A phenylalanine on a target helix stands out at this site, ringed by antibody light-chain side chains. The target is a PRD domain-containing protein from Avibacterium, and the binder is an antibody Fv. All structures and binding outcomes here are computed, and none has been tested experimentally.

Target sequence: MRLQQQLTFLLQRKLIDEEIVQWMLHIRDHLHTQWHADVESPQVFMLFNHFAMALGRIKRGYAAHPLAQEILAEMQSAVVFPQVFQRHIELMQLIPLAIPDSEQTHFMANIYALSLSQPQILD

Starting design: VH: EVQLVESGGGLVQPGGSLRLSCAASGFNFSDRGLSWVRQAPGKGLEWVSVIIAFDSTYYADSVKGRFTISRHNSKNTLYLQMNSLRAEDTAVYYCARGRSLMDVWGQGTTVTVSS VL: DIVMTQSPSFLSASVGDRVTITCRASQGINYFFLAWYQQKPGKAPKLLIYAANLLQSGVPSRFSGSGSGTEFTLTISSLQPEDFATYYCQQGDYVQPPTFGQGTKLEIK

Folding the sequences together gives this model.
């Protein structure tokens, strides 16, 4: 499923707005050119869907509860966590929206999950 | 290697204006947050401003309305336009890469506001 | 704004000593966004520690960080002559403006 089709669907259902569409397309280009991600993969598509939905939620004034502590602890103990954190910091500079701490735990978890299937994004 | 080099500091009278520049190299300039941080003589560090993606800008309350952060992505250059300068703006001004974590710093450029 | 308060403001110690610097936040912060910087006289600050406890590349392993909530520490396990500097903590969680502690000046005896 193409990212543009999914973003159009979310836009039509008013789950996201045009700004989020532009941010997501920029994030896709960044992952492709800077992280060398396979942005046509199902894993990246799922990550994009989660990010778009989260940004829509945040713009409406809601925040998800933080990631469960056990999952946070596992991620934080991973050998690659410093690299995952650096990618998260990089991603946050692409999004001109204040992202609550609880939502940032989910963004980091999605980057971590992607790195398990596409470890080159951490190179 | 990643480098940031500030320029444009100098002596200026209260109420005057000055534009600082920061030349960047060694990274994707347009996709990184870029900050100005200042340090008054004998004082600690004070964040001034940041520019991030889509040219979204944020300012410390102490400089809002007087300072304007901007950049020219094809020149890899960050700017700080400082207007209506006051004596308390006297400081070394650093450019730094990042918004919440400043992992690369320039050498600083000195601004002195004095009559 | 979140006020960051460091203690002590001045510290004098001998080479080989274990040194601890404390940083307290005026409200709870996410330790992911707690950083420590070293600044030598006449030089720019240099990032030492990020996410409260992760060492920046090239930082000697004698530096370590810990803490959560409102209290954070920087520890130098065996002080070296080149560690003479001022140390700053900083928070910046993308919601609040970044703020720095007032600094801790470390002097070597």
């Amino acid at each position: 499923m193409r990212l543009q089709q999914q973003l159009t669907f979310l836009l039509q259902r008013k789950l996201i707005d045009e700004e989020i569409v532009q941010w997501m397309l920029h994030i896709r280009d960044h992952l492709h050119t800077q992280w060398h991600a396979d942005v046509e993969s199902p894993q990246v598509f799922m990550l994009f869907n989660h990010f778009a939905m989260a940004l829509g939620r945040i713009k409406r004034g809601y925040a998800a509860h933080p990631l469960a502590q056990e999952i946070l602890a596992e991620m934080q103990s991973a050998v690659v966590f410093p690299q995952v954190f650096q990618r998260h910091i990089e991603l946050m500079q692409l999004i001109p929206l204040a992202i609550p701490d609880s939502e940032q735990t989910h963004f980091m978890a999605n980057i971590y999950a992607l790195s398990l299937s596409q470890p080159q994004i951490l190179d | 290697e990643v480098q940031l080099v500030e320029s444009g500091g100098g002596l200026v009278q209260p109420g005057g204006s000055l534009r600082l520049s920061c030349a960047a190299s060694g990274f994707n300039f347009s996709d990184r947050g870029l900050s100005w941080v200042r340090q008054a003589p004998g004082k600690g560090l004070e964040w001034v401003s940041v520019i991030i993606a889509f040219d979204s800008t944020y300012y410390a309350d102490s400089v809002k309305g007087r300072f304007t952060i901007s950049r020219h992505n094809s020149k890899n250059t960050l700017y700080l336009q400082m207007n209506s300068l006051r004596a308390e703006d006297t400081a070394v001004y650093y450019c730094a890469r990042g918004r919440s974590l400043m992992d690369v710093w320039g050498q600083g450029t000195t601004v002195t506001v004095s009559s | 704004d979140i006020v960051m308060t460091q203690s002590p403001s001045f510290l004098s110690a001998s080479v080989g000593d274990r040194v601890t610097i404390t940083c307290r936040a005026s409200q709870g912060i996410n330790y992911f966004f707690l950083a420590w910087y070293q600044q030598k006289p006449g030089k720019a600050p240099k990032l030492l520690i990020y996410a409260a406890n992760l060492l920046q590349s090239g930082v000697p392993s004698r530096f370590s960080g810990s803490g959560s909530g409102t209290e954070f520490t920087l520890t130098i396990s065996s002080l070296q002559p080149e560690d003479f500097a001022t140390y700053y903590c900083q928070q910046g969680d993308y919601v609040q403006p970044p703020t720095f502690g007032q600094g801790t000046k470390l002097e070597i005896k």

Binder residues are marked HC (heavy chain) or LC (light chain), and unmarked residues belong to the target. Numbering is sequential along each chain. Each variant is built on the running best and compared with it.

## Variant 1: HC 31

In which direction does HC D31T shift predicted affinity?

Result: Sharply downward, so the starting design stays. HC Asp31, in CDR-H1, hydrogen-bonds to His26 and His30 and rests against His30 and Leu94. With threonine, the complex cannot be placed reliably. A short, branched, neutral side chain probably cannot replace a carboxylate that engages both histidines.

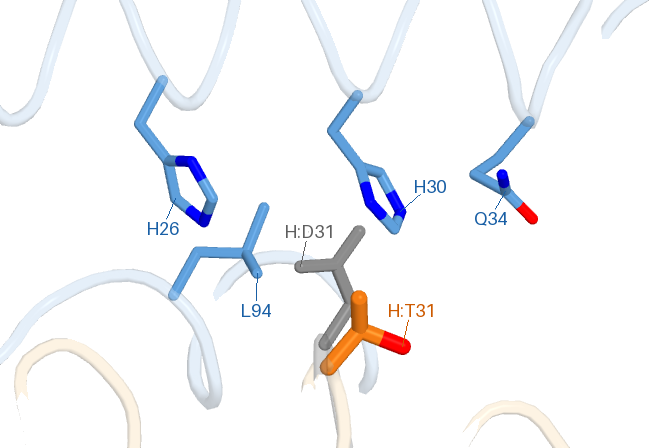
HC D31T near His26, His30 and Leu94, with the old side chain gray, the new one orange and target residues blue. Dashes in these pictures mark polar contacts in a single prediction; only those that persist from model to model count as bonds in the text.

## Variant 2: LC 32

What is the expected binding outcome of LC F32L?

Result: Improved binding is predicted, and this becomes the running best. LC Phe32, in CDR-L1, lies against Gln76, Phe81, Phe85 and Met108. Leucine gives up Gln76 but keeps the hydrophobic partners, while neighbouring LC Phe33 gains contact with Phe85. The smaller side chain may let the loop settle better against this patch.

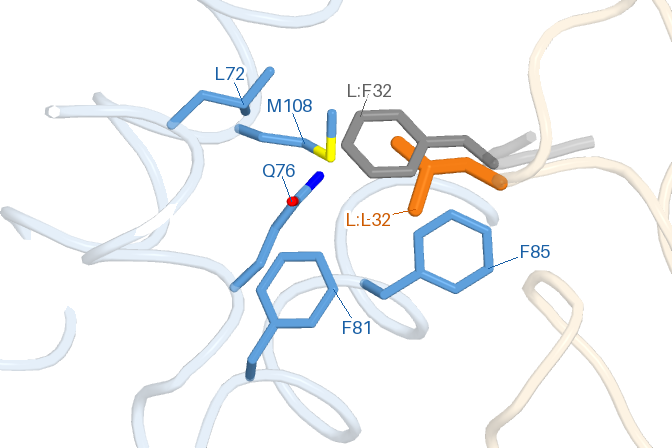
LC F32L with Gln76, Phe81, Phe85 and Met108.

## Variant 3: HC 53

Does the HC A53M variant gain or lose predicted affinity?

Result: It loses heavily and is discarded. HC Ala53, in CDR-H2, makes a backbone-to-backbone hydrogen bond with Gln93 and touches Leu94. Methionine yields no dependable binding arrangement. Backbones this close probably leave little room for a longer side chain.

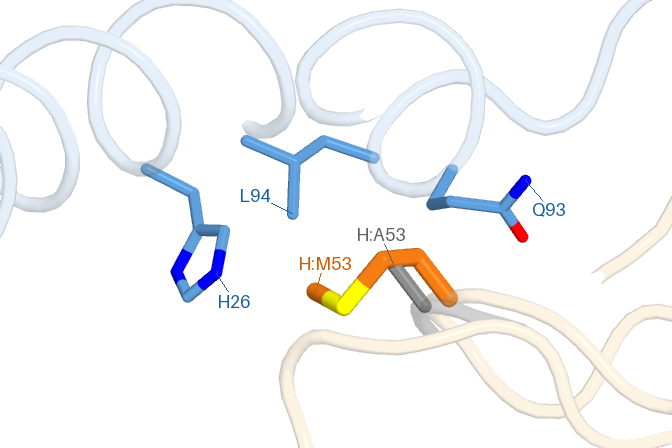
HC A53M with His26, Gln93 and Leu94.

## Variant 4: HC 33 and LC 94

How are HC G33R and LC Y94R together predicted to affect complex formation?

Result: It is strongly disfavoured in the model, and neither is kept. HC Gly33, in CDR-H1, hydrogen-bonds through its backbone to Gln93, and LC Tyr94, in CDR-L3, lies against Met92. With both arginines, the complex has no well-defined arrangement. Long, charged side chains could crowd either spot, and their effects cannot be separated.

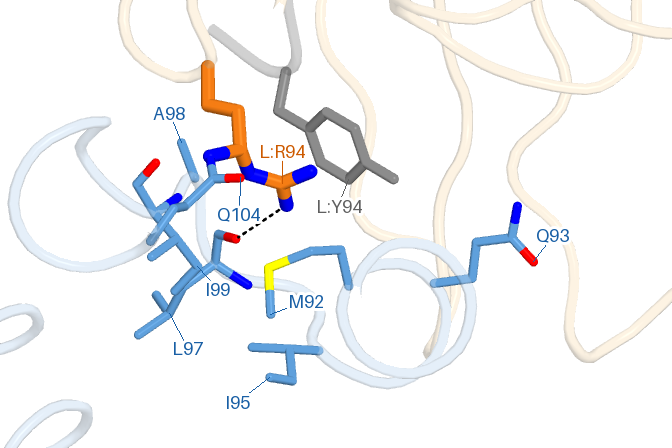
LC Y94R with Met92, Gln93, Ala98 and Ile99.

## Variant 5: HC 54

Which way does HC F54L move the computed affinity?

Result: Steeply downward, so HC Phe54 stays. This CDR-H2 ring contacts Gln22, Trp23, His26 and Pro96, whereas the leucine variant cannot be positioned with confidence. Tryptophan, histidine and proline all offer ring surfaces that suit an aromatic partner, which may explain why the exchange that helps at LC 32 hurts here.

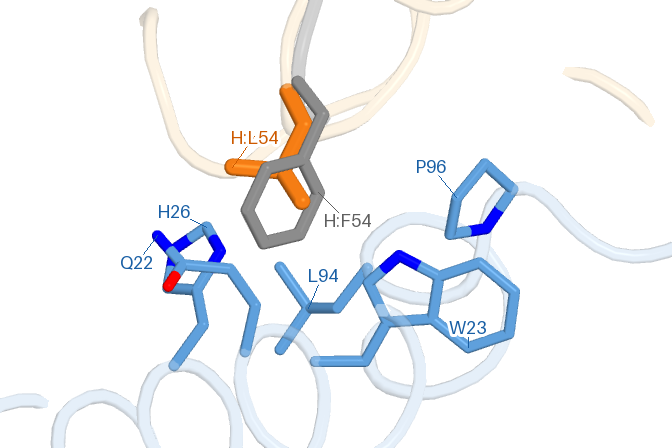
HC F54L with Gln22, Trp23, His26 and Pro96.

## Variant 6: LC 93 and 95

What binding outcome is expected from LC D93S with LC V95T?

Result: Predicted binding improves, and both substitutions join the running best. In CDR-L3, neither LC Asp93 nor its serine replacement holds a steady target contact, and LC Thr95 loses the valine's faint touch on Ala98. Contacts do not explain the gain. LC Asp93 sits near Asp101 in the starting design, so reduced charge repulsion is possible, but neither substitution is tested alone.

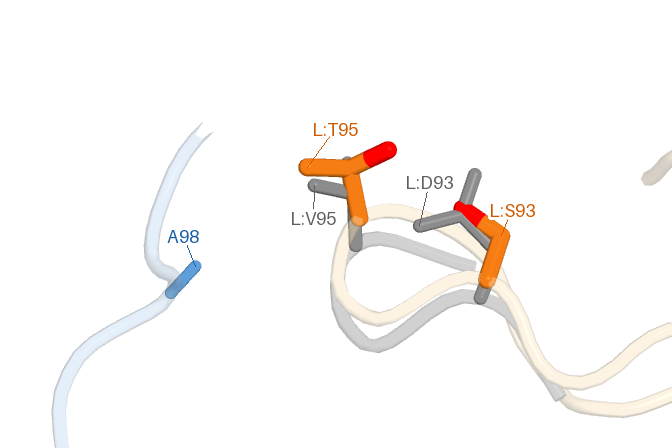
LC D93S and LC V95T, with Ala98.

## Variant 7: LC 51 and 54

Is affinity predicted to be gained or lost with LC A51L and LC L54F?

Result: It is lost, and the pair is dropped. In CDR-L2, LC Ala51 touches Phe85, and leucine reaches Phe81 as well. LC 54 meets Pro82 as either leucine or phenylalanine. Extra hydrophobic contact therefore brings no benefit here, perhaps because one or both larger side chains crowd the helix.

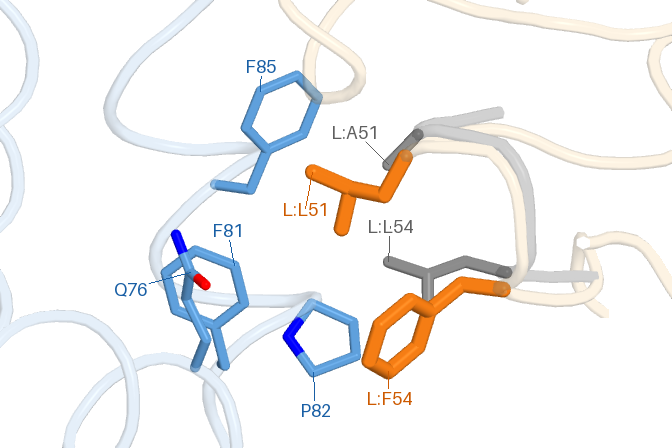
LC A51L and LC L54F with Phe81, Pro82 and Phe85.

## Variant 8: HC 56

What does HC S56A do to modelled complex formation?

Result: It is predicted to be essentially unaffected, and the running best stands. HC Ser56, in CDR-H2, only grazes Pro96, while alanine sits more fully against it. A methyl group suits proline's nonpolar ring, but this contact seems too peripheral to matter.

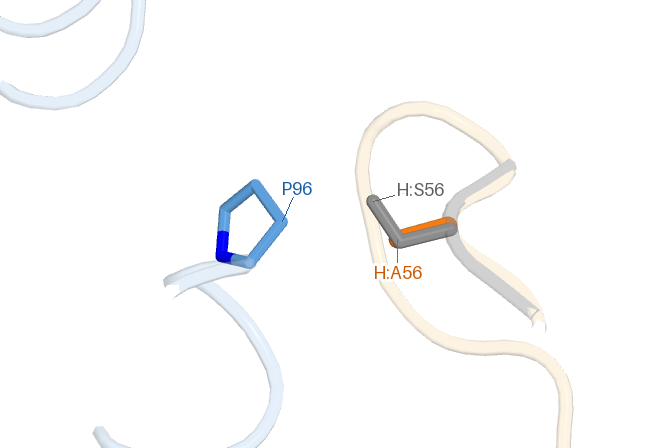
HC S56A beside Pro96.

## Variant 9: HC 98 and LC 50

In which direction do HC G98A and LC Y50V shift expected affinity?

Result: Downward, and neither is carried forward. HC 98, in CDR-H3, brushes Gln93 before and after. Framework residue LC Tyr50 contacts Phe85 and Gln86, but valine keeps only Phe85. New contacts from HC Leu101 to Phe85 and LC Tyr31 to Gln76 do not compensate. Losing the tyrosine's reach is a plausible cause, though the alanine may contribute.

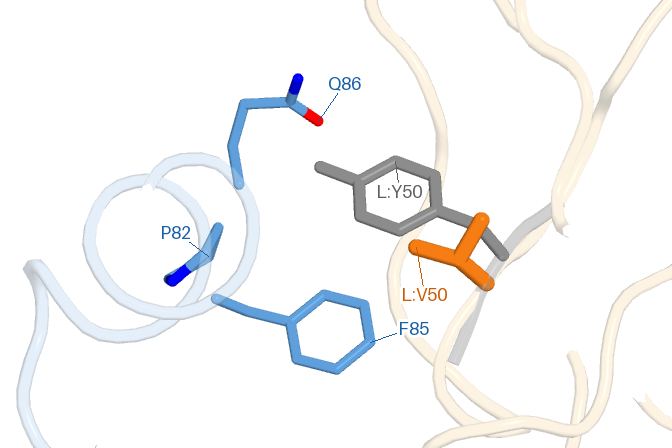
LC Y50V with Pro82, Phe85 and Gln86.

## Variant 10: HC 32 and 56

How is binding predicted to fare with HC R32N and HC S56K?

Result: It is about unchanged, so neither is adopted. HC Arg32, in CDR-H1, skims Glu90 and Gln93, and asparagine skims only Gln93. HC Lys56 leans on Pro96 more than serine does, and HC Arg99 gains a backbone hydrogen bond to Gln93. Both substituted positions appear tolerant, consistent with their light original contacts.

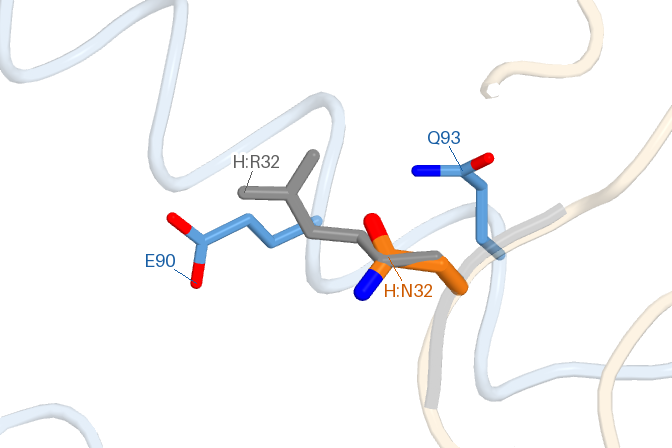
HC R32N with Glu90 and Gln93.

## Variant 11: HC 102

Does HC M102F gain or lose affinity in the prediction?

Result: It gains, becoming the running best. Neither methionine nor phenylalanine at this CDR-H3 position steadily contacts the target. Elsewhere, however, LC Tyr50 now hydrogen-bonds to Gln86, and LC Tyr94 to the backbone of Met92. The effect appears indirect: the ring may adjust packing within the Fv and so position the tyrosines better.

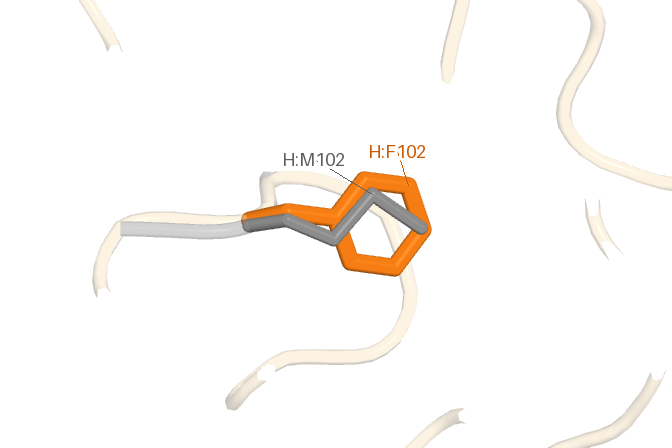
HC M102F, with no target residue close enough to be drawn.

## Variant 12: HC 33 and LC 94

What is the predicted effect of HC G33A with LC Y94F on complex formation?

Result: It is strongly disfavoured, and both are set aside. HC Ala33 keeps glycine's backbone hydrogen bond to Gln93 and adds contact with that residue. LC Phe94 still touches Met92 but, lacking the hydroxyl, loses the bond to its backbone; it also trades Ala98 and Ile99 for Gln104. HC Arg32 gains a hydrogen bond to Gln93, while HC Asn28 leaves Gln34.

The missing hydroxyl, crowding at HC 33, or both could be responsible. As in variant 4, these positions change together, so neither can be singled out.

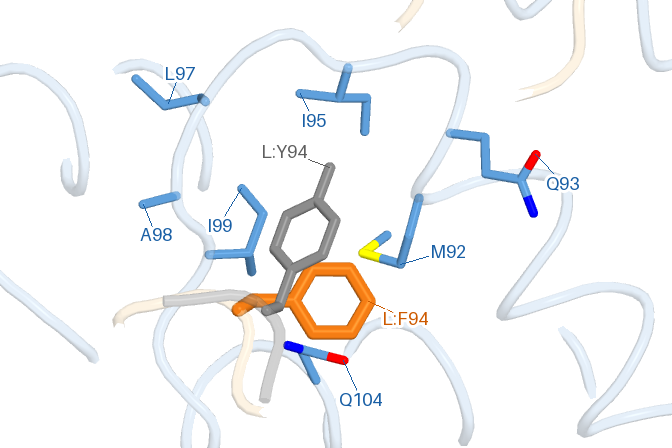
LC Y94F with Met92, Ala98, Ile99 and Gln104.

## Variant 13: HC 32 and LC 31

Which way do HC R32L and LC Y31D move predicted affinity?

Result: Neither way appreciably, and the running best remains. HC Leu32 rests against Glu90, which arginine only skims. In CDR-L1, LC Asp31 loses the tyrosine's hydrogen bond to Gln76 and finds no steady partner. The hydrogen bonds from LC Tyr50 and LC Tyr94 also disappear. The contacts do not explain the level outcome, but it cautions against treating any of these bonds as essential.

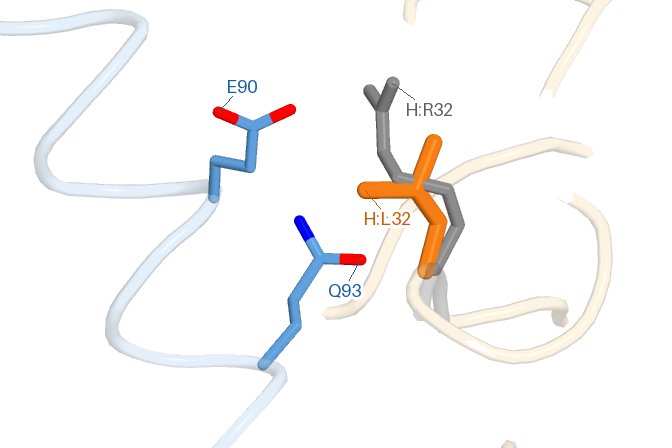
HC R32L with Glu90 and Gln93.

## Variant 14: HC 53 and LC 32

What binding outcome is computed for HC A53D with LC L32E?

Result: Binding is predicted to be severely impaired, and the variant is dropped. HC Ala53 sits close against Gln93 and Leu94, and LC Leu32 against Phe81, Phe85 and Met108. With both acids, no reliable complex emerges. Each would probably bury a charge against nonpolar surface, and aspartate, like methionine earlier, may be too large for HC 53. Either could account for the loss.

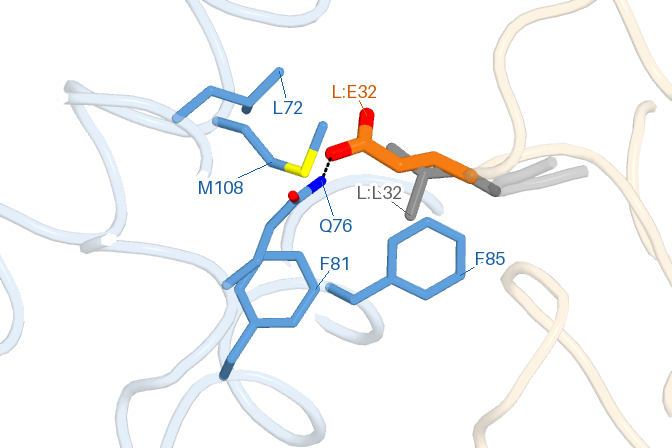
LC L32E with Phe81, Phe85 and Met108.

## Variant 15: HC 56

With HC Phe102 now present, does HC S56A gain or lose predicted affinity?

Result: Neither, and serine stays. Alanine again turns a glancing touch on Pro96 into fuller contact. The repeated outcome supports reading HC 56 as a tolerant edge position.

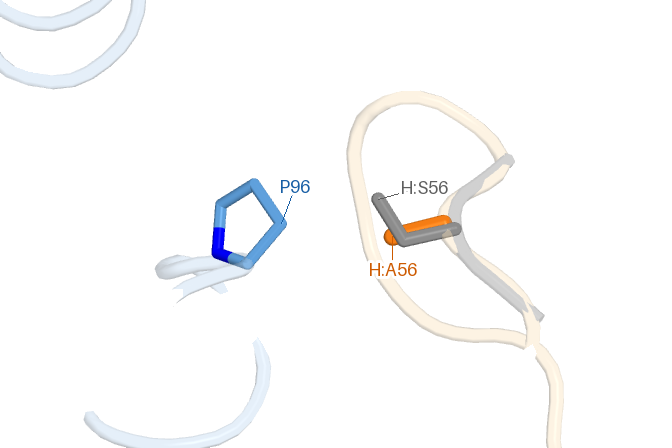
HC S56A next to Pro96.

## Variant 16: HC 32

How is HC R32N alone expected to affect complex formation?

Result: It is predicted to be about unaffected, so arginine stays. Asparagine loses the slight contact with Glu90 and still brushes Gln93. HC Arg99 gains a hydrogen bond to the Met92 backbone, while LC Tyr50 and LC Tyr94 lose theirs. The positive charge near Glu90 apparently contributes little.

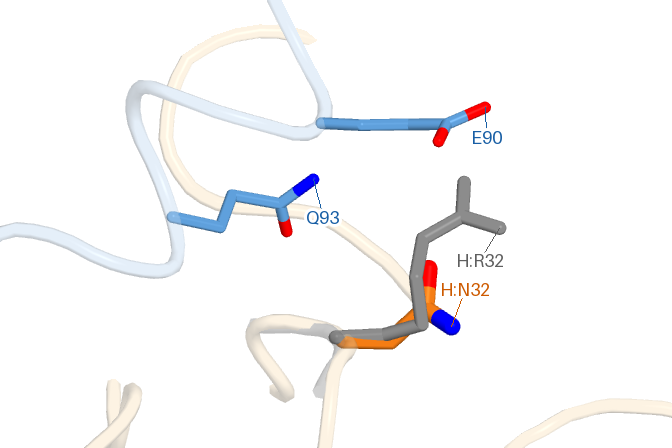
HC R32N near Glu90 and Gln93.

## What this target wants

The overall best design is variant 11, which carries LC F32L, LC D93S, LC V95T and HC M102F. Its modelled interface is confident, and its predicted binding is far better than the starting design's.

Final design: VH: EVQLVESGGGLVQPGGSLRLSCAASGFNFSDRGLSWVRQAPGKGLEWVSVIIAFDSTYYADSVKGRFTISRHNSKNTLYLQMNSLRAEDTAVYYCARGRSLFDVWGQGTTVTVSS VL: DIVMTQSPSFLSASVGDRVTITCRASQGINYLFLAWYQQKPGKAPKLLIYAANLLQSGVPSRFSGSGSGTEFTLTISSLQPEDFATYYCQQGSYTQPPTFGQGTKLEIK

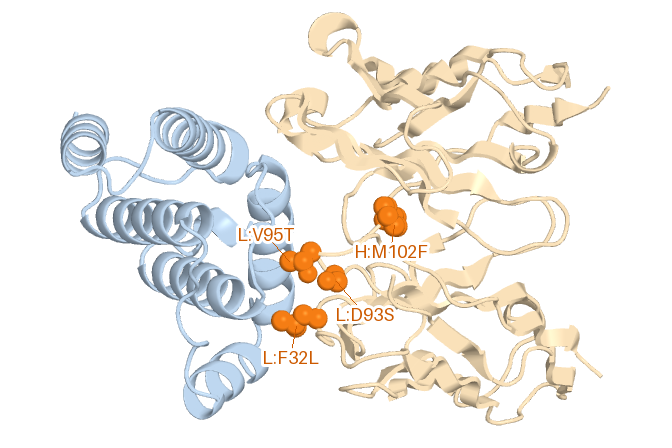
The whole final complex, with the target pale blue, the binder pale orange and side chains that differ from the start as orange spheres.

On the heavy chain, the predictions favour aspartate at HC 31 for His26 and His30, a small residue at HC 53 where the backbone meets Gln93, and an aromatic ring at HC 54 against Trp23, His26 and Pro96. Single substitutions support each choice. Phenylalanine at HC 102 helps, apparently indirectly.

On the light chain, they favour leucine over phenylalanine at LC 32, facing Phe81, Phe85 and Met108. Evidence from paired substitutions supports keeping tyrosine at LC 50 and LC 94, along with glycine at HC 33, and adopting LC Ser93 with LC Thr95.

HC 32 and HC 56 tolerate the replacements tried but offer no predicted gain. The predictions argue against bulk at HC 53 and, less certainly, against enlarging HC 33 or the LC 51 and LC 54 pair, or placing charges against the hydrophobic patches.